A glutamine lay near the middle of this binding site, offering its amide for hydrogen bonds amid the helices of a tetratricopeptide repeat protein from Streptomyces. The binder was an 89-residue minibinder. All structures and changes in binding described here were computed, and none was measured experimentally.

Target sequence: YHELGVVAQDRGRLEDAEDWYRKSLTINEDLDNRHGMASTYHQLGVVAQLRGRLEDAEDWYRKSLTINEDLDNRPGMASTYHQLGVVAQLRGRLEDAEDWYRKSLTI

Starting binder: SFRRRVERLRRLARERVKNPGELERLLDRLERVIEELREGSLQGVVKYYSVLYLINDVANNDPEAEPIAEEVERIYRDIQRERRRRRHR

In silico complex, binder last:
Amino acid sequence: YHELGVVAQDRGRLEDAEDWYRKSLTINEDLDNRHGMASTYHQLGVVAQLRGRLEDAEDWYRKSLTINEDLDNRPGMASTYHQLGVVAQLRGRLEDAEDWYRKSLTI
Amino acid sequence: SFRRRVERLRRLARERVKNPGELERLLDRLERVIEELREGSLQGVVKYYSVLYLINDVANNDPEAEPIAEEVERIYRDIQRERRRRRHR
């Protein structure tokens, strides 16, 4: 289901992409696949952001970040910090955006 | 060109990575984002980090993909450097 979400996203079918990612998330949760959950949360954040749903995007990215921190997945943390910075910037929260970007650069 | 650099990475994936199909698809996604990145699109940046996340997942499971992930990051930095030199307003 994750790959179907990726294809739908690439074709600009963002609502379909979200549906596929949510199905993938359910399977990852049932399997306790924490790496898969973090990856799926990050991509859900991307889809929400591209749809203009910035509050939802932040919630998804924070869920991904929490798991990546627990796993010490530094590349995943860096990418997710940057995405949170972009969300904060688009919401006009420029000090928060700077803090997120600095975290991305230092990790 | 940046597209040519991405094509070289696809060849490297086919030659060295244990399961190259996933990485080749991710590099196809990167190639489609290049022009958005050159234009300075925030959507392009979001898409880039989405792809980079997944490329790093592959590299975490296959050391032969690490040089490919590193070159992807260099391509991104070179695109950003090109944009700064163009000084668009």

That glutamine was the target's Q43. The binder laid its third helix across the site, while its second helix approached the target's E3 and D10. Each candidate was made from the best design so far and compared with it.

## Candidate 1: positions 54 and 57

The first candidate changed L to A at position 54 and D to H at 57, both in the binder's third helix. L54 had packed against the target's H2 and Q43, while D57 had grazed target residues S39 and N73.

The result was a predicted loss. H57 rested against the target's H35, but A54 made no steady contact, probably being too short to reach.

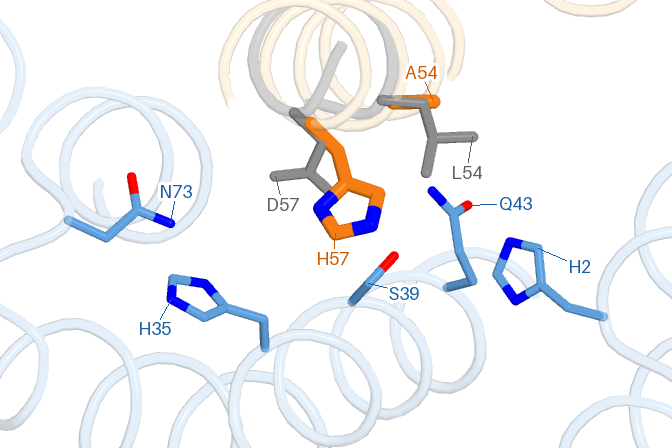
L to A at 54 and D to H at 57 near target H2, H35, S39 and Q43, with old side chains gray, new ones orange and target residues blue. Only one of the repeated predictions is pictured each time, with dashes for its possible hydrogen bonds; a bond that most other predictions lack is treated as absent in the text.

## Candidate 2: positions 46 and 56

Next came V to L at position 46 and N to W at 56. The binder's V46 had packed against target V46 and Q49, with a backbone hydrogen bond to target Q83. N56 had touched target P75.

The pair was predicted to destabilize the complex. No reliable binding geometry emerged, and either larger side chain might have crowded the interface.

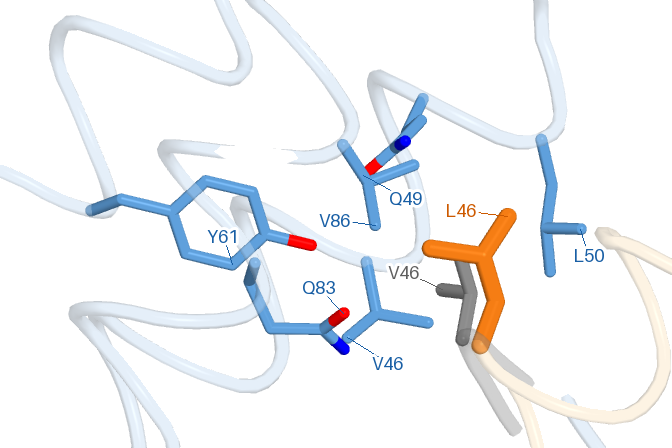
V to L at 46, with target V46, Q49 and Q83.

## Candidate 3: positions 50 and 52

This candidate combined S to F at position 50 with L to T at 52. S50 had hydrogen-bonded to target Q43 through both side chain and backbone, and packed against target V46. L52 had only brushed target S79.

A large predicted loss followed, leaving the binder's placement uncertain. Phenylalanine is bulky and has no hydroxyl, making it the likelier culprit.

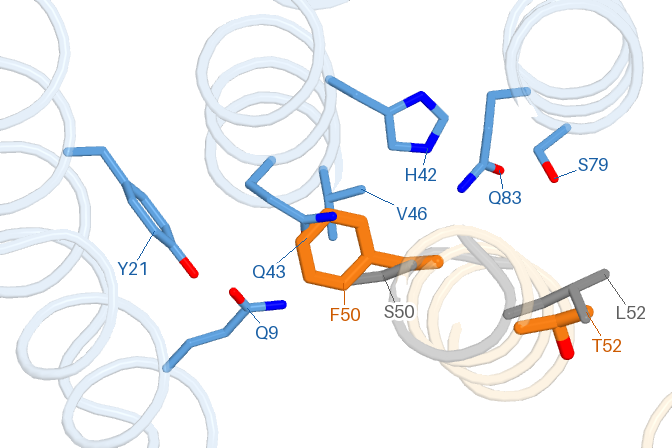
S to F at 50 and L to T at 52, overlaid on the earlier pose near target Q43, V46 and S79.

## Candidate 4: positions 29 and 60

The substitutions were R to Q at position 29, in the second helix, and N to Q at 60, in the third. R29 had packed against target V6 and D10 and formed a salt bridge with the latter. N60 had no steady partner.

This gave a predicted gain and became the best design so far. Q29 still touched D10, Q60 hydrogen-bonded to target H35 and N73, and binder L54 now met target V6. Glutamine's extra methylene may have brought the amide at 60 within reach, although neither substitution was tested alone.

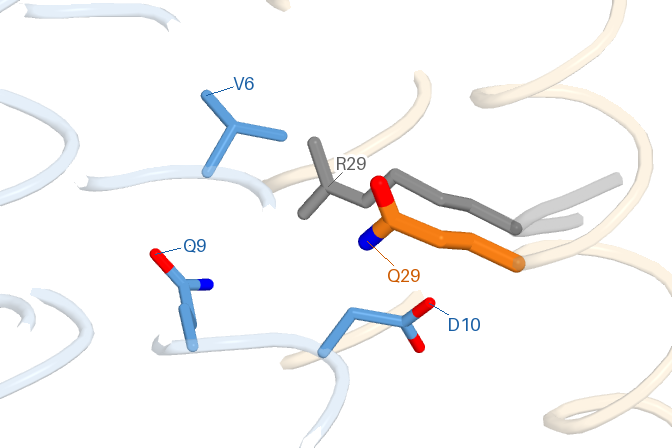
R to Q at 29, with target V6, Q9 and D10.

## Candidate 5: positions 25, 43, 54 and 60

This candidate carried R to K at position 25, Q to N at 43, L to A at 54 and Q to M at 60. R25 had skimmed target E3, V6 and V7, and the binder's Q43 had touched target L50. L54 had packed against target V6 and Q43, and Q60 had bonded to target H35 and N73.

Together they were predicted to destabilize the complex. N43 kept its contact, K25 and A54 had no steady partners, and M60 merely packed against H35. Losing both the leucine's packing and the amide's hydrogen bonds plausibly contributed.

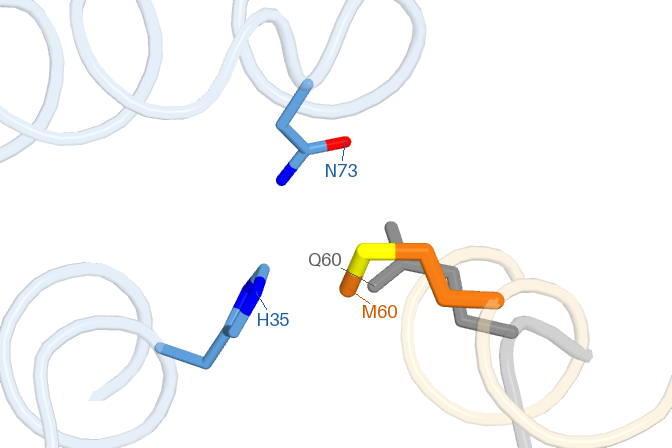
Q to M at 60, with target H35 and N73.

## Candidate 6: positions 54 and 57

Here the binder took L to I at position 54 and D to Q at 57. L54 had lain against target V6 and Q43, and D57 had by now formed hydrogen bonds to target H35 and S39.

The outcome was a predicted loss. I54 touched target H2 and Q43, Q57 bonded to S39 and the backbone of H35, and binder Q60 lost its bond to H35. Altered branching or the missing negative charge might have mattered, but the contacts offered no clear explanation.

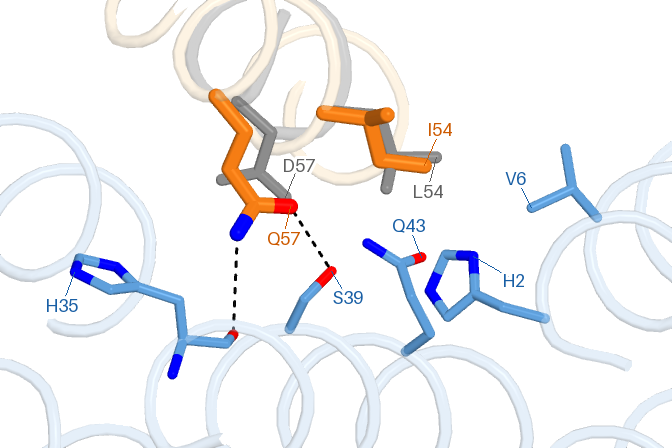
L to I at 54 and D to Q at 57, with target H2, V6, H35, S39 and Q43.

## Candidate 7: positions 22 and 50

E to V at position 22 accompanied S to N at 50. E22, in the second helix, had sat near the like-charged target E3. S50 had bonded to target Q9 and Q43 and packed against target V46.

The predicted loss was large. V22 only grazed E3. N50 kept a bond to Q43 and the packing on V46, but lost the Q9 bond and the backbone bond to Q43. Disturbing this network apparently outweighed any relief of charge repulsion.

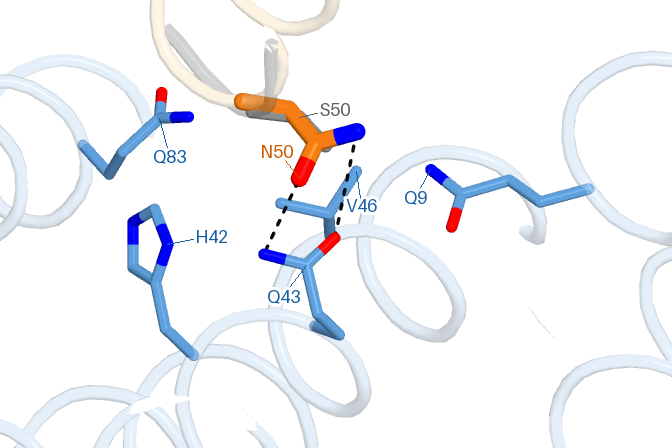
S to N at 50, with target Q9, Q43 and V46.

## Candidate 8: positions 49, 53 and 56

The changes were Y to R at position 49, Y to I at 53 and N to S at 56. Y49 had packed against target S79, H82 and Q83. Y53 had packed against target S39, H42 and G76 and hydrogen-bonded to target N68. N56 had touched target P75.

These were predicted to destabilize the complex greatly, and no dependable arrangement was found. Removing both aromatic rings probably sacrificed a broad packing surface.

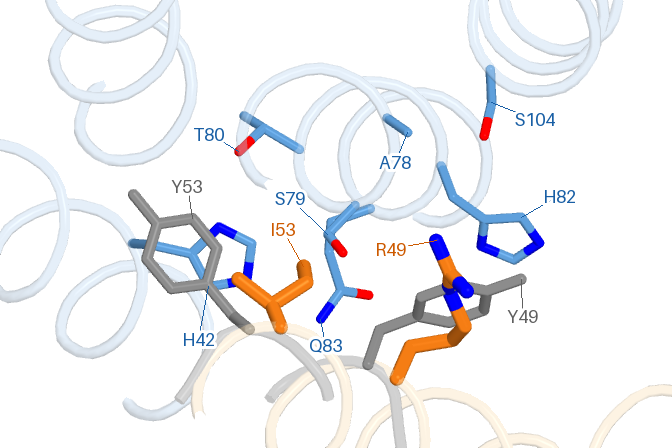
Y to R at 49 and Y to I at 53, overlaid on the earlier pose near target H42, S79, H82 and Q83.

## Candidate 9: positions 45, 46 and 56

This candidate introduced V to Y at position 45, V to H at 46 and N to L at 56. V45 had brushed target H82, binder V46 had met target V46, Q49 and Q83, and N56 had touched target P75.

A large predicted loss resulted, with the binder's position unresolved. Adjacent rings may have been too bulky where valines had fitted.

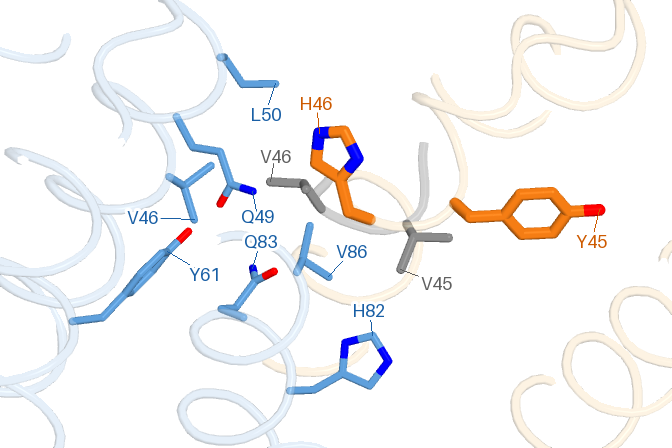
V to Y at 45 and V to H at 46, overlaid on the earlier pose near target V46, Q49, H82 and Q83.

## Candidate 10: positions 50 and 53

S to Y at position 50 was paired with Y to H at 53. S50 had bonded to target Q9 and Q43, while Y53 had lain against target S39, H42 and G76 and bonded to target N68.

The pair was predicted to destabilize the complex severely, and its geometry was uncertain. Tyrosine probably overfilled the serine's space, while histidine may have fallen short of N68.

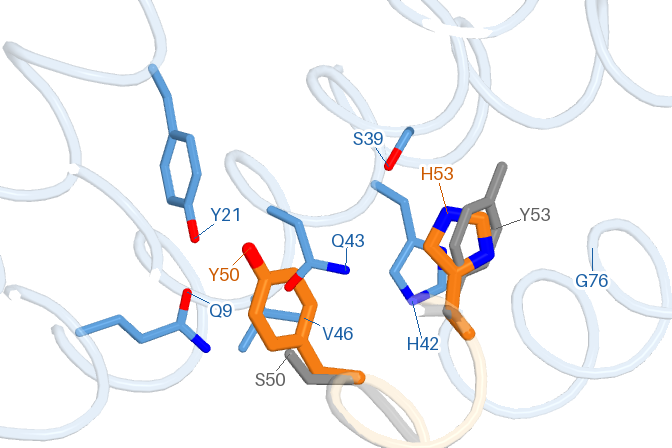
S to Y at 50 and Y to H at 53, overlaid on the earlier pose near target Q9, S39, H42 and Q43.

## Candidate 11: positions 25, 53 and 54

The binder received R to I at position 25, Y to H at 53 and L to M at 54. R25 had been marginal, whereas Y53 and L54 had together covered target V6, S39, H42, Q43 and G76.

The modelled complex showed a large loss and no trustworthy placement. With S50 intact this time, suspicion fell on the changes at 53 and 54.

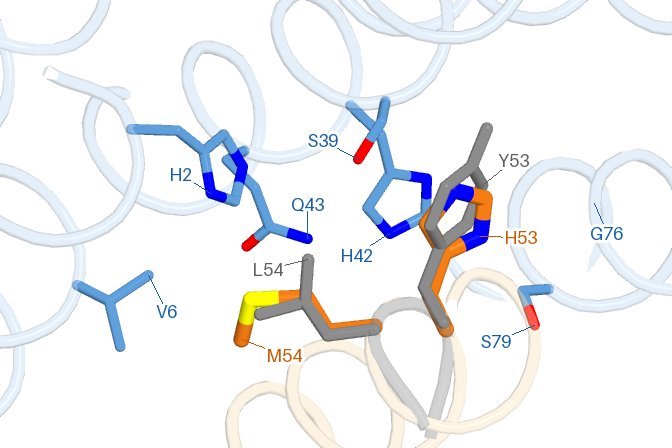
Y to H at 53 and L to M at 54, with target V6, S39, H42 and Q43.

## Candidate 12: positions 50 and 60

This candidate made S to K at position 50 and Q to N at 60. S50 had bonded to target Q9 and Q43, and Q60 to target H35 and N73.

The predicted loss was large, and contacts could not be assigned reliably. Lysine probably forced a long, charged chain into a tight space, while the shorter asparagine had found no steady partner in the starting design.

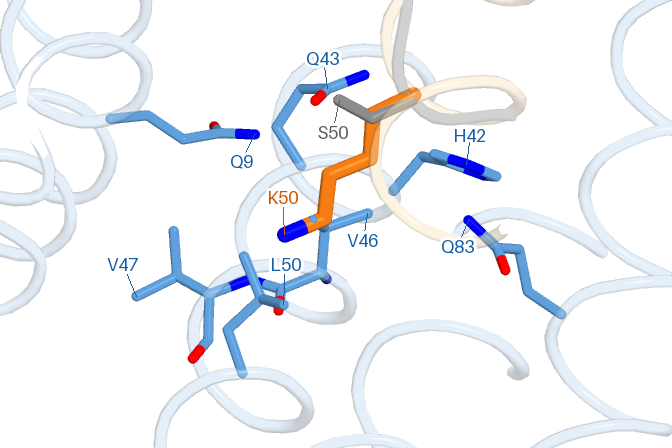
S to K at 50, overlaid on the earlier pose near target Q9, Q43 and V46.

## Candidate 13: positions 50 and 54

The substitutions were S to A at position 50 and L to F at 54. Both old residues had contacted target Q43, with S50 also reaching target Q9 and V46, and L54 target V6.

They were predicted to destabilize the complex strongly, leaving no convincing binding mode. Alanine is small but lacks a hydroxyl, suggesting that smallness alone was insufficient at 50, though F54 could also have been responsible.

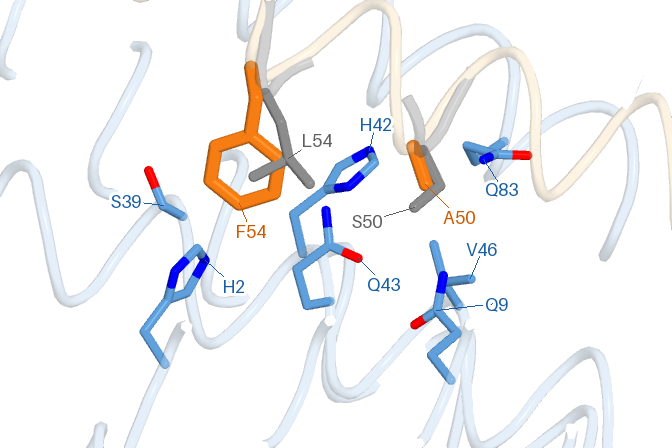
S to A at 50 and L to F at 54, with target H2, Q9, Q43 and V46.

## Candidate 14: positions 46, 53 and 54

Here V to I at position 46 joined Y to K at 53 and L to A at 54. Binder V46 had packed against target V46 and Q49, Y53 against target S39, H42 and G76, and L54 against target V6 and Q43.

A large predicted loss ensued, without a settled geometry. Giving up the ring and the leucine together probably removed much of the central packing.

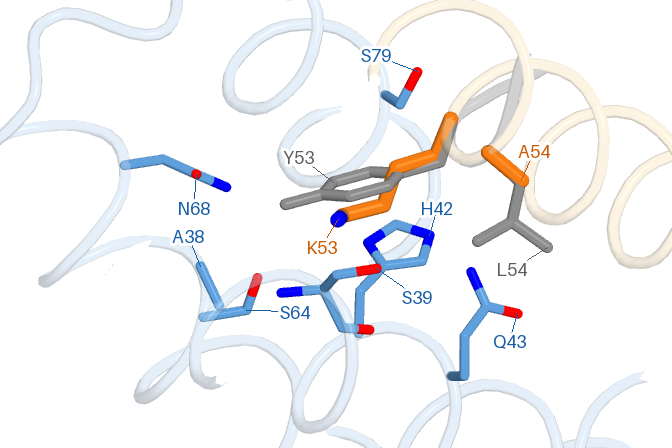
Y to K at 53 and L to A at 54, overlaid on the earlier pose near target S39, H42, Q43 and N68.

## Candidate 15: positions 39, 57 and 83

This candidate combined E to R at position 39, D to E at 57 and R to V at 83. D57 had bonded to target H35 and S39. E39, in the second helix, and R83, in the fourth, had no steady target contacts.

The combination was predicted to stabilize the complex and was carried forward. R39 and V83 found no partners, E57 bonded only to S39, and binder Q60 lost its bond to H35. These contacts did not explain the gain.

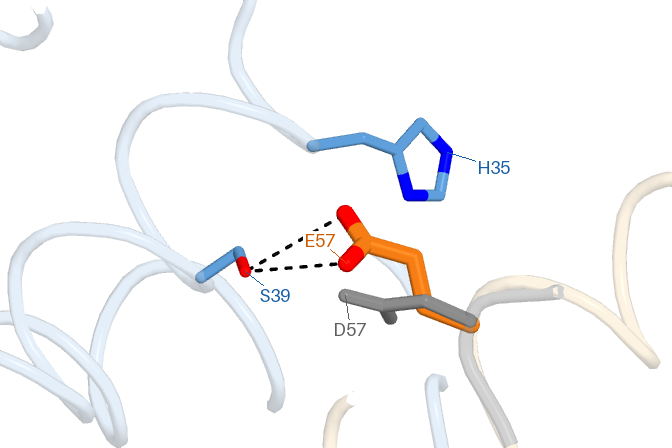
D to E at 57, with target H35 and S39.

## Candidate 16: positions 2, 17, 45 and 51

The substitutions were F to Y at position 2 in the first helix, V to L at 17 in a loop, and V to T at 45 and V to I at 51 in the third helix. Only V45 had touched the target, lightly, at H82.

They produced a predicted gain and were kept. T45 hydrogen-bonded to H82, while the other new residues made no steady target contact. Binder V46 gained packing on target V86 and Y53 on target S79, whereas Y49 lost target Q83. Threonine supplies a hydroxyl in a valine-like shape, a plausible but unisolated source of the gain.

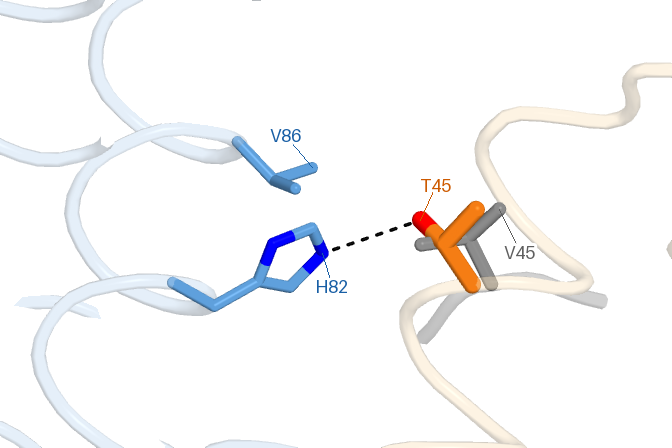
V to T at 45, with target H82 and V86.

## What the predictions favored

The best design overall was candidate 16, which also retained the substitutions of candidates 4 and 15. It showed a large predicted gain over the start, with a confidently modelled interface.

Final binder: SYRRRVERLRRLARERLKNPGELERLLDQLERVIEELRRGSLQGTVKYYSILYLINEVAQNDPEAEPIAEEVERIYRDIQREVRRRRHR

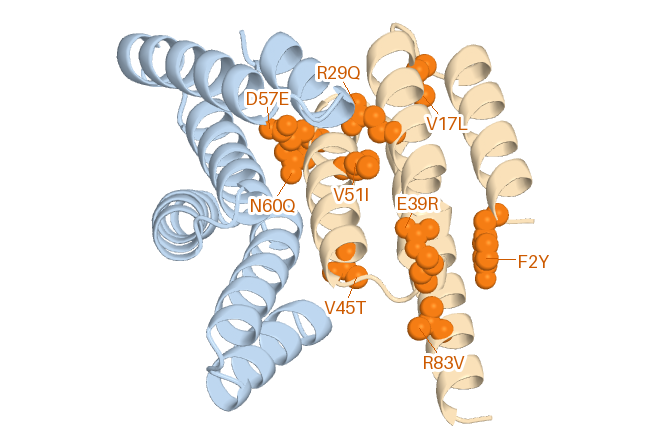
The final complex, with the target pale blue, the binder pale orange and side chains that differ from the start as orange spheres.

The predictions favored a closely fitted third helix. At its center were a small hydroxyl-bearing serine at 50 for target Q9 and Q43, and a tyrosine at 53 to pack by target H42 and bond to target N68. Around them lay a compact valine at 46 by target Q49 and V86, a tyrosine at 49 by target S79 and H82, and a leucine at 54 by target V6 and Q43.

Toward the edges, the favored binder placed polar T45, E57 and Q60 against target H82, S39 and N73, respectively. Its L42 packed against target V86 and L90, its N56 against target P75, and its R32 kept a salt bridge to target D10.

Every candidate that replaced binder V46, Y49, S50, Y53, L54 or N56 brought a predicted loss, though always alongside other substitutions. The predictions therefore argued most against adding bulk at 46 or 50, removing the hydroxyl at 50 or the tyrosine at 53, and shortening the leucine at 54.